Substitutions in a minibinder directed at a cotton TIR1 domain-containing protein

The target was a transport inhibitor response 1 (TIR1) domain-containing protein from Gossypium (cotton), possibly a single domain of it. The site lay near its C-terminus, where a helix and neighbouring strands formed a largely hydrophobic surface.

Target sequence: MNNSVLETLNFYMTDLVKVGFEDLQLIARNCRNLVSVKISDCEILDLVGFFHAAAVLEEFNGGSSYNQLDGYAAVTFPSRLCRLGLTYMGKNEMPIVFPFAPLFKELDLLYALLDTEDHCLLIQSCPNLEVLKVESQNHCPYSIFFHYVL

Starting minibinder: GIPLDFNFGGGEEQRLEKAEFMVLAAFLTIILLDIKYGDEELIEELEDLAEEMEDLAEEIEEVEDDPEEANELVEEVEDLMEEFSEIVNDYINQ

This is the structural model for those sequences.
Amino acid sequence: MNNSVLETLNFYMTDLVKVGFEDLQLIARNCRNLVSVKISDCEILDLVGFFHAAAVLEEFNGGSSYNQLDGYAAVTFPSRLCRLGLTYMGKNEMPIVFPFAPLFKELDLLYALLDTEDHCLLIQSCPNLEVLKVESQNHCPYSIFFHYVL
Amino acid sequence: GIPLDFNFGGGEEQRLEKAEFMVLAAFLTIILLDIKYGDEELIEELEDLAEEMEDLAEEIEEVEDDPEEANELVEEVEDLMEEFSEIVNDYINQ
């Protein structure tokens, strides 16, 4: 149905990587009811325009931080965003999340580059968190994960 | 409550990583339960277990080149995590 398609986008990993972030930004500008986007392997700094355009977005998963130290202060999440998934998040990128952490009901940390103390600091800043998923390194076959659901 | 789901994976070659992830899961669970329930007696009991697991994980790092001793320590961490999980599940009435 057109309304359900316009509300939710779930892309195959390879398709989004080839198309790039400019197409995602254009989609957000033209799909006013877009509430959920799941993508893969997109540098979060390239998504600044997408987040600006996706005003009603409630769920986003698939952003990556490649541990770049500069420019992350420009990242601003949409005000309705409450379900966030990030890949490879490191300590230097935590300031992206802290200003928005009170909004999050779900957090999915894939291959985070954080020690226990930093994980705890991040989760302590999320008082409304209902779902937490943590998955350890991409060195399969060793699937190590934690999934908490309230 | 809704189930906790852990997968600590790995064979013997990932003993330290396995133990360290169990310690992480325990401390994260404590934070989430404190936020949700705020039961100081529960949190204190779980913290005692998590700290014991953390101490064992540090011992595993010190004996990495003795696989038999390292495996025994991992088993102790696993036993503590099982006890931890039982306390949590009993509390939230799975």

The binder had 94 residues, so every residue numbered above 100 below belongs to the target. Initially, the binder's strand paired with target Phe145 and His147, while its first helix lay across the target's helix and strands, contacting residues such as His119, Ile123 and Phe146. All structures and outcomes were computed rather than measured, and reflect a model's assessment of the interface. Each mutant was compared with the best design up to that point, called the parent sequence, and its substitutions were carried forward only where stated.

1. G9F, L28F and I31M altered a loop glycine near Ser143 and two helix residues that both contacted Cys120 and Ile123. The mutant was predicted to bind far worse. No reliable pose emerged; crowding by a new aromatic ring was possible, but the three effects could not be separated.

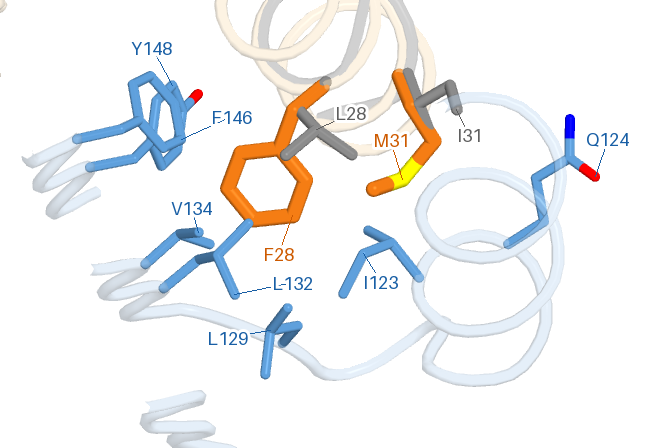
L28F and I31M laid onto the parent pose near Ile123, Gln124 and Phe146, with old side chains gray, new ones orange and target residues blue. Throughout, dashed lines are the polar contacts of just the one model drawn; a bond that most other predictions lack is treated as absent in the text.

2. N7M, Q14N and F21E replaced the strand asparagine paired with Phe145, a loop glutamine near Tyr142, and a helix phenylalanine resting on Val134, Ser136 and Ile144 to Phe146. Computed binding fell sharply, and the binder could not be placed with confidence. Putting a charge on that largely nonpolar patch was a plausible cause.

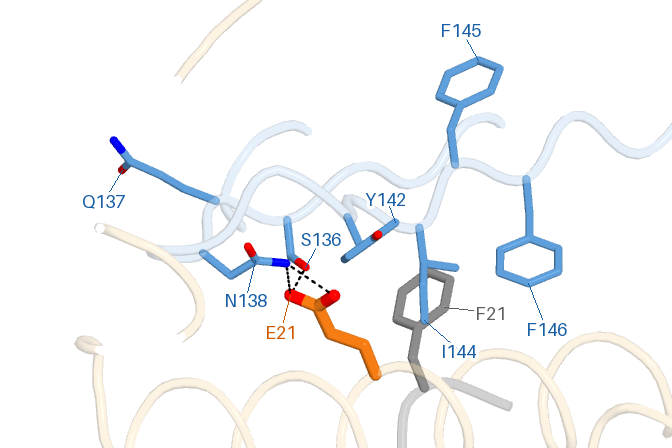
F21E beside target Ser136, Ile144 and Phe146.

3. F8G, T29Y and L32H changed loop Phe8 and helix Thr29, which grazed Ile144 and Phe146 respectively, and helix Leu32, seated among Ile123, Leu129, Leu132, Phe146 and Tyr148. This mutant came out far behind in the prediction. Its pose was uncertain, though polar histidine probably suited those neighbours poorly.

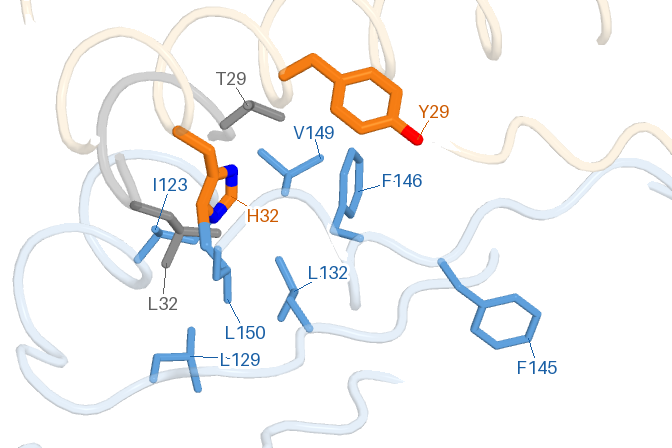
L32H and T29Y near target Ile123, Leu132 and Phe146.

4. F8V, G10S and A25G affected loop residues lightly touching Ile144 and Tyr142, and a helix alanine against Phe146. The combination underperformed in silico and gave no dependable pose. Glycine may have loosened the helix while removing a small hydrophobic contact.

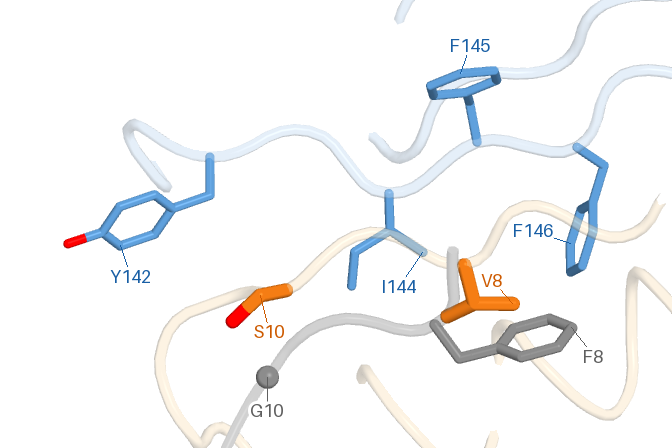
F8V and G10S near target Tyr142 and Ile144.

5. I35Q alone replaced a helix isoleucine lying on Pro127 in a target loop. The modelled interface improved, and the mutant became the parent sequence. Gln35 only brushed Ile123, Gln124, Cys126 and Pro127, and Asn7 lost its hydrogen bond to Ser143. These contacts did not explain the gain, although an amide may suit the rim of the site.

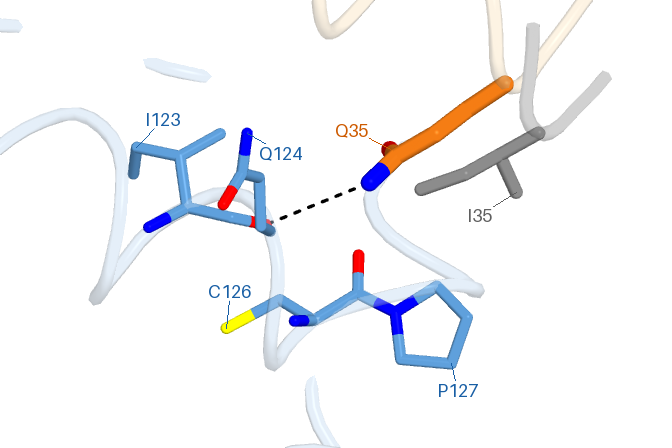
I35Q beside target Ile123, Gln124, Cys126 and Pro127.

6. L28E substituted the helix leucine surrounded by His119, Cys120, Ile123, Leu132 and Phe146. Predicted binding was much worse, with no credible pose. As the only substitution, it implicated position 28 directly, probably through the cost of burying a carboxylate.

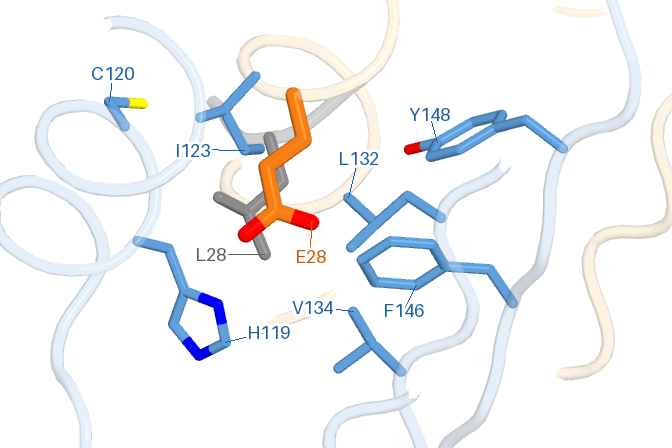
L28E among target His119, Ile123, Leu132 and Phe146.

7. L28V, T29I and L32Y changed both helix leucines contacting Ile123 and Leu132, and the threonine skirting Phe146 and Tyr148. The modelled interface deteriorated severely, leaving the pose unresolved. Since no charge was added, side-chain size and shape may have mattered, or valine's lower helix propensity.

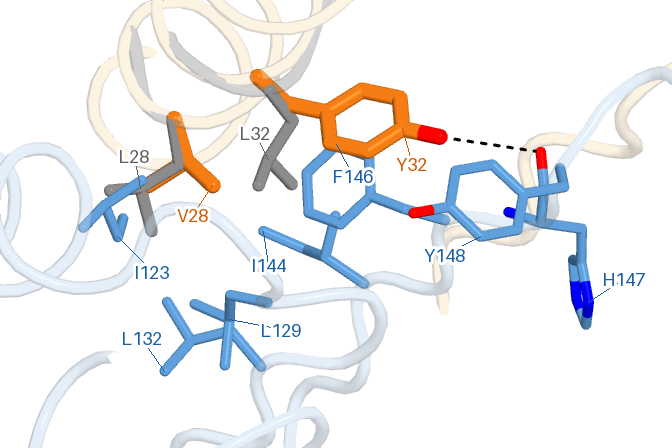
L28V and L32Y near target Ile123, Leu132 and Tyr148.

8. P3N, F8Y and G11P replaced a strand proline and a loop phenylalanine, neither then in steady contact, and a loop glycine near Tyr142. The mutant outperformed the parent sequence in silico, and all three were retained. In a shifted pose, Asn3 formed backbone hydrogen bonds with Glu130 and Leu132, Tyr8 did so with Ser143 and Ile144, and Pro11 met His139. Replacing Pro3 freed a backbone NH, which may have extended strand pairing, though its contribution was not isolated.

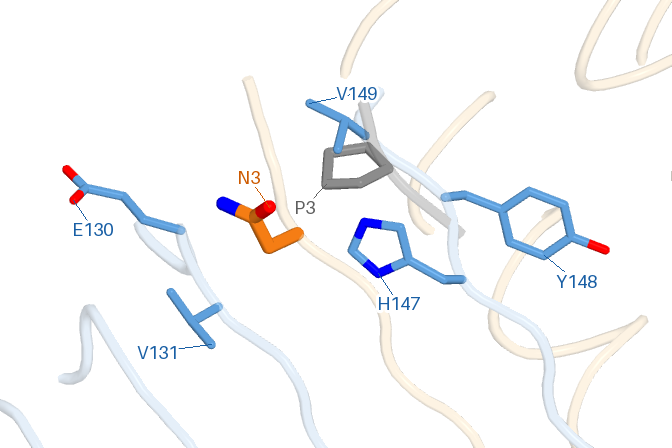
P3N near target Glu130, Val131 and Val149, with the old binder laid onto the new pose.

9. G9E added a side chain to the loop glycine whose backbone now bonded with Ser136. Computed binding went down. Glu9 lay against Tyr142 instead, Leu4 lost Leu132 and Leu150, and Asp5 lost its hydrogen bond to His147. Glycine's flexibility may have helped in this particular pose.

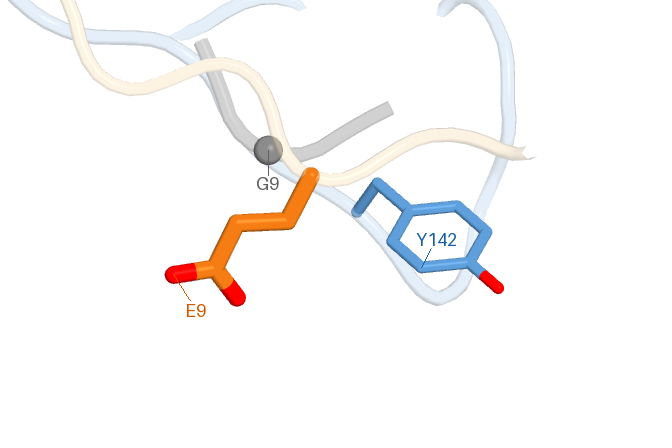
G9E beside target Tyr142, with the old binder laid onto the new pose.

10. Y8D, Y37V and M81K removed the loop tyrosine lying on Ile144, a first-helix tyrosine bonded to the Leu150 backbone, and a third-helix methionine on Phe146. The mutant underperformed heavily in silico. The pose moved, Asp8 only grazed Tyr142, and neither Val37 nor Lys81 held a contact. Exchanging packing side chains for charges probably contributed.

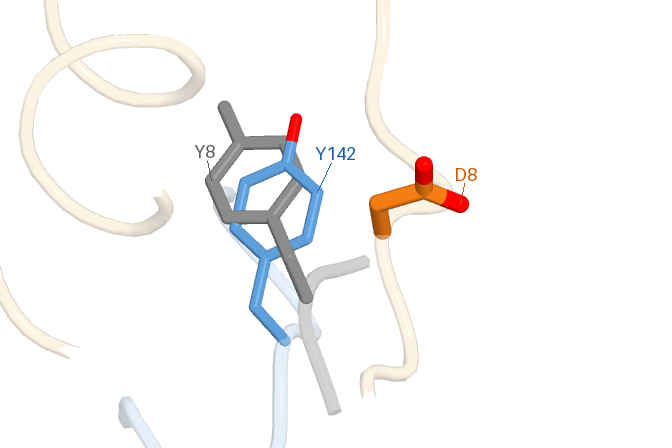
Y8D near target Tyr142, with the old binder superposed on the new pose.

11. I2V, L24N and Y37F involved loop Ile2 on Glu130, helix Leu24 on Thr116 and His119, and Tyr37 with its bond to Leu150. Computed binding dropped steeply. Val2 kept the earlier contacts, Asn24 hydrogen-bonded to His119 but left Thr116, and Phe37 lacked the hydroxyl for bonding to Leu150. The latter two seemed the likelier causes.

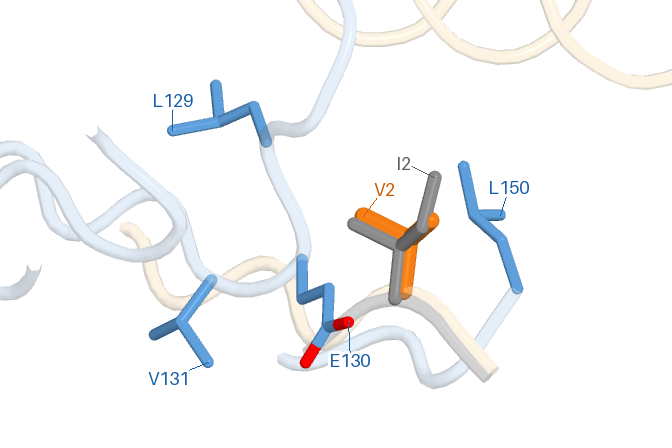
I2V beside target Glu130 and Leu150.

12. N7S, L32F and S85E changed strand Asn7 on Tyr142 and Phe145, Leu32 on Ile123 and Leu132, and third-helix Ser85, hydrogen-bonded to Tyr148. The prediction put this mutant far behind. Ser7 preserved backbone pairing but leaned on Glu135, Phe32 moved to Leu129 and Glu130, and Glu85 made no steady contact. Any of the abandoned interactions could have mattered.

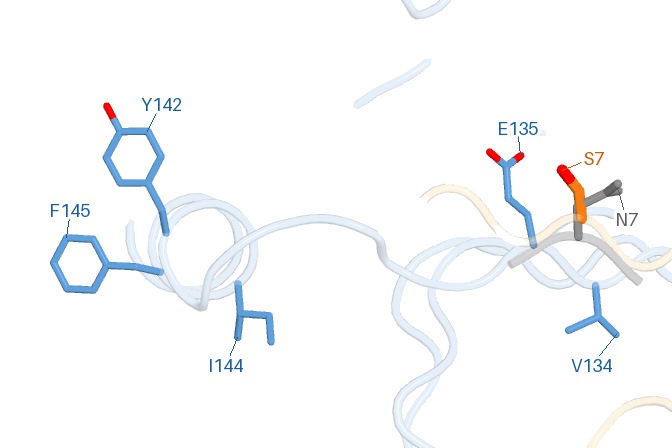
N7S near target Val134, Glu135 and Phe145.

13. N7E, L24V and A25E replaced the asparagine paired with Val134 and Ser136, the leucine on Thr116 and His119, and the alanine facing Phe146. The mutant was predicted to bind much worse and had no trustworthy pose. Glu25 may have been too large and polar to sit against that ring.

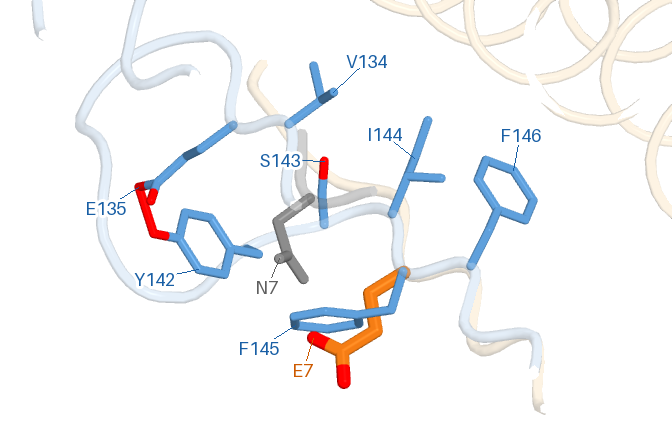
N7E laid onto the parent pose near target Val134, Tyr142 and Phe145.

14. N7L, M22N and Y37W altered the same strand asparagine, helix Met22 on Ile144 and Phe146, and the tyrosine bonded to Leu150. The modelled interface deteriorated. In the displaced pose, Leu7 merely skimmed Ile144 and Phe145, and Asn22 and Trp37 made no lasting contact, suggesting that both packing and hydrogen bonding had suffered.

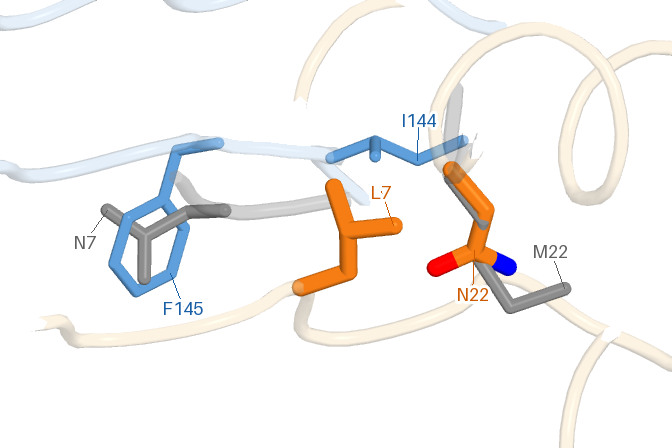
N7L and M22N near target Ile144 and Phe145, with the old binder laid onto the new pose.

15. L4F, K36E and F84R affected strand Leu4 among Leu132, Tyr148 and Leu150, helix Lys36 bonded to Leu150, and third-helix Phe84 near Tyr148. Computed binding declined greatly, and no pose was secure. Phe4 may have crowded its neighbours, or Glu36 may have repelled the target's terminal carboxylate.

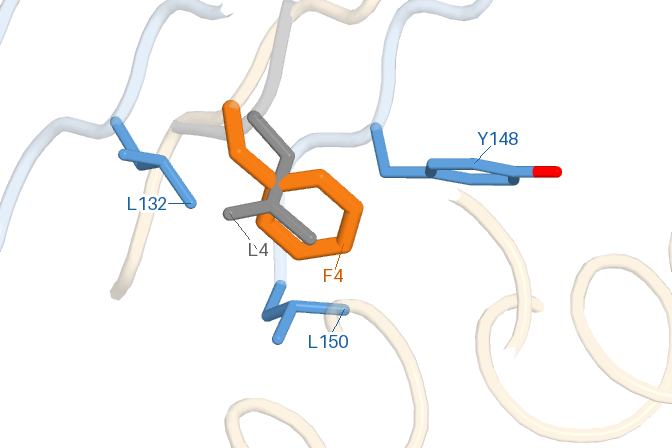
L4F among target Leu132, Tyr148 and Leu150.

16. D5G, F6L and L24Q changed strand Asp5, paired with Leu132 and Val134, strand Phe6, which lay on those residues, Phe146 and Tyr148, and Leu24 on Thr116 and His119. This mutant fell far behind in the prediction, without a well-defined pose. A more flexible strand and reduced hydrophobic coverage were both plausible reasons.

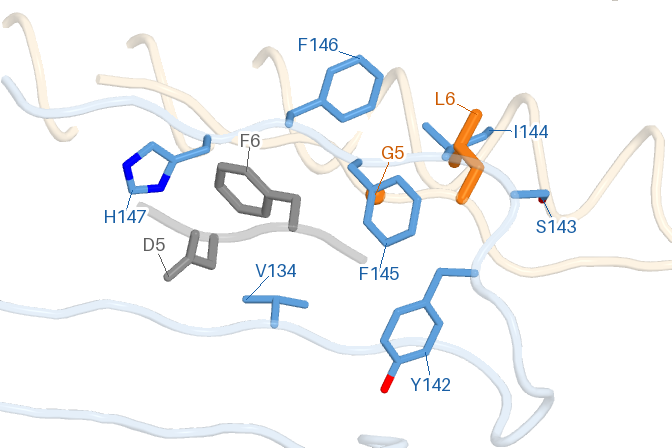
F6L and D5G laid onto the parent pose near target Val134, Phe146 and His147.

17. F6Y, Y8F and G9E added a hydroxyl to the strand ring on Leu132, Val134, Phe146 and Tyr148, removed one from the loop ring on Ile144, and replaced the glycine bonded to Ser136. The mutant came out ahead in the prediction and was kept. The pose shifted towards the original pairing: Tyr6 lay on Phe146, Phe8 made only light contact, and the Glu9 and Asn3 backbones bonded with Ser143 and Val149 respectively. Because G9E alone had underperformed, its effect probably depended on its companions or was outweighed by them.

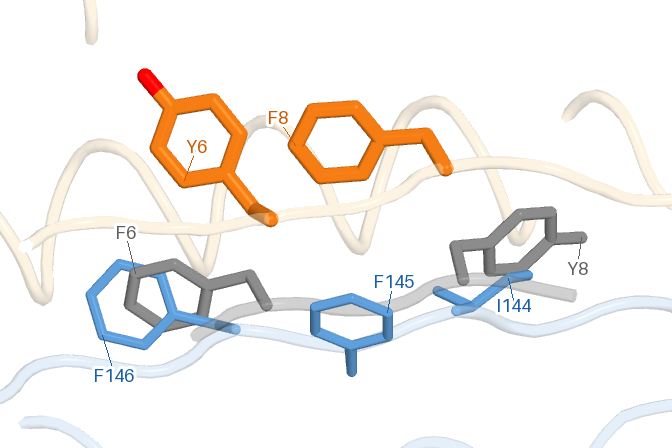
F6Y and Y8F near target Ile144, Phe145 and Phe146, with the old binder laid onto the new pose.

Mutant 17 was the best design overall and was predicted, with a confidently modelled interface, to bind far better than the start. It carried P3N, F6Y, G9E, G11P and I35Q, position 8 having reverted to phenylalanine.

Final sequence: GINLDYNFEGPEEQRLEKAEFMVLAAFLTIILLDQKYGDEELIEELEDLAEEMEDLAEEIEEVEDDPEEANELVEEVEDLMEEFSEIVNDYINQ

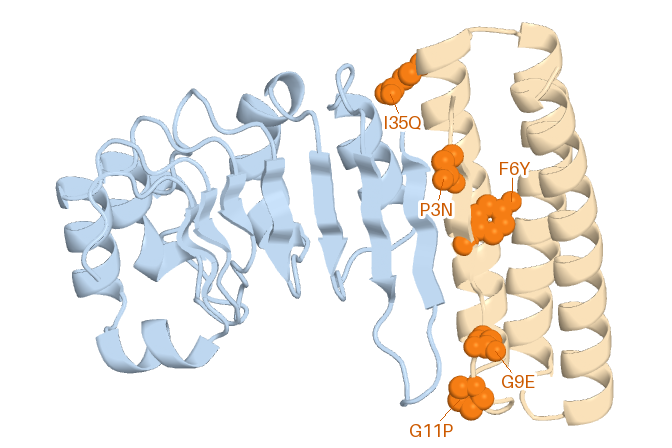
The final complex, with the target pale blue, the binder pale orange and side chains differing from the start as orange spheres.

The predictions favored a binder that combined strand pairing with a hydrophobic helix face. Binder positions 3, 5, 7 and 9 made backbone hydrogen bonds with target Val149, His147, Phe145 and Ser143, which suggested avoiding proline at position 3, while Leu4 and an aromatic residue at position 6 covered Phe146. On the helix, the favored pattern was phenylalanine at 21, leucines at 24, 28 and 32, a small alanine at 25 and isoleucine at 31. At the rim, polar Gln35 bonded to the Ile123 backbone and Lys36 lay on Leu150.

The clearest thing to avoid was a negative charge at binder position 28. Polar residues at 21, 24, 25 or 32, and size changes at 28 or 32, were also disfavored in the predictions, although only ever in combination with other substitutions.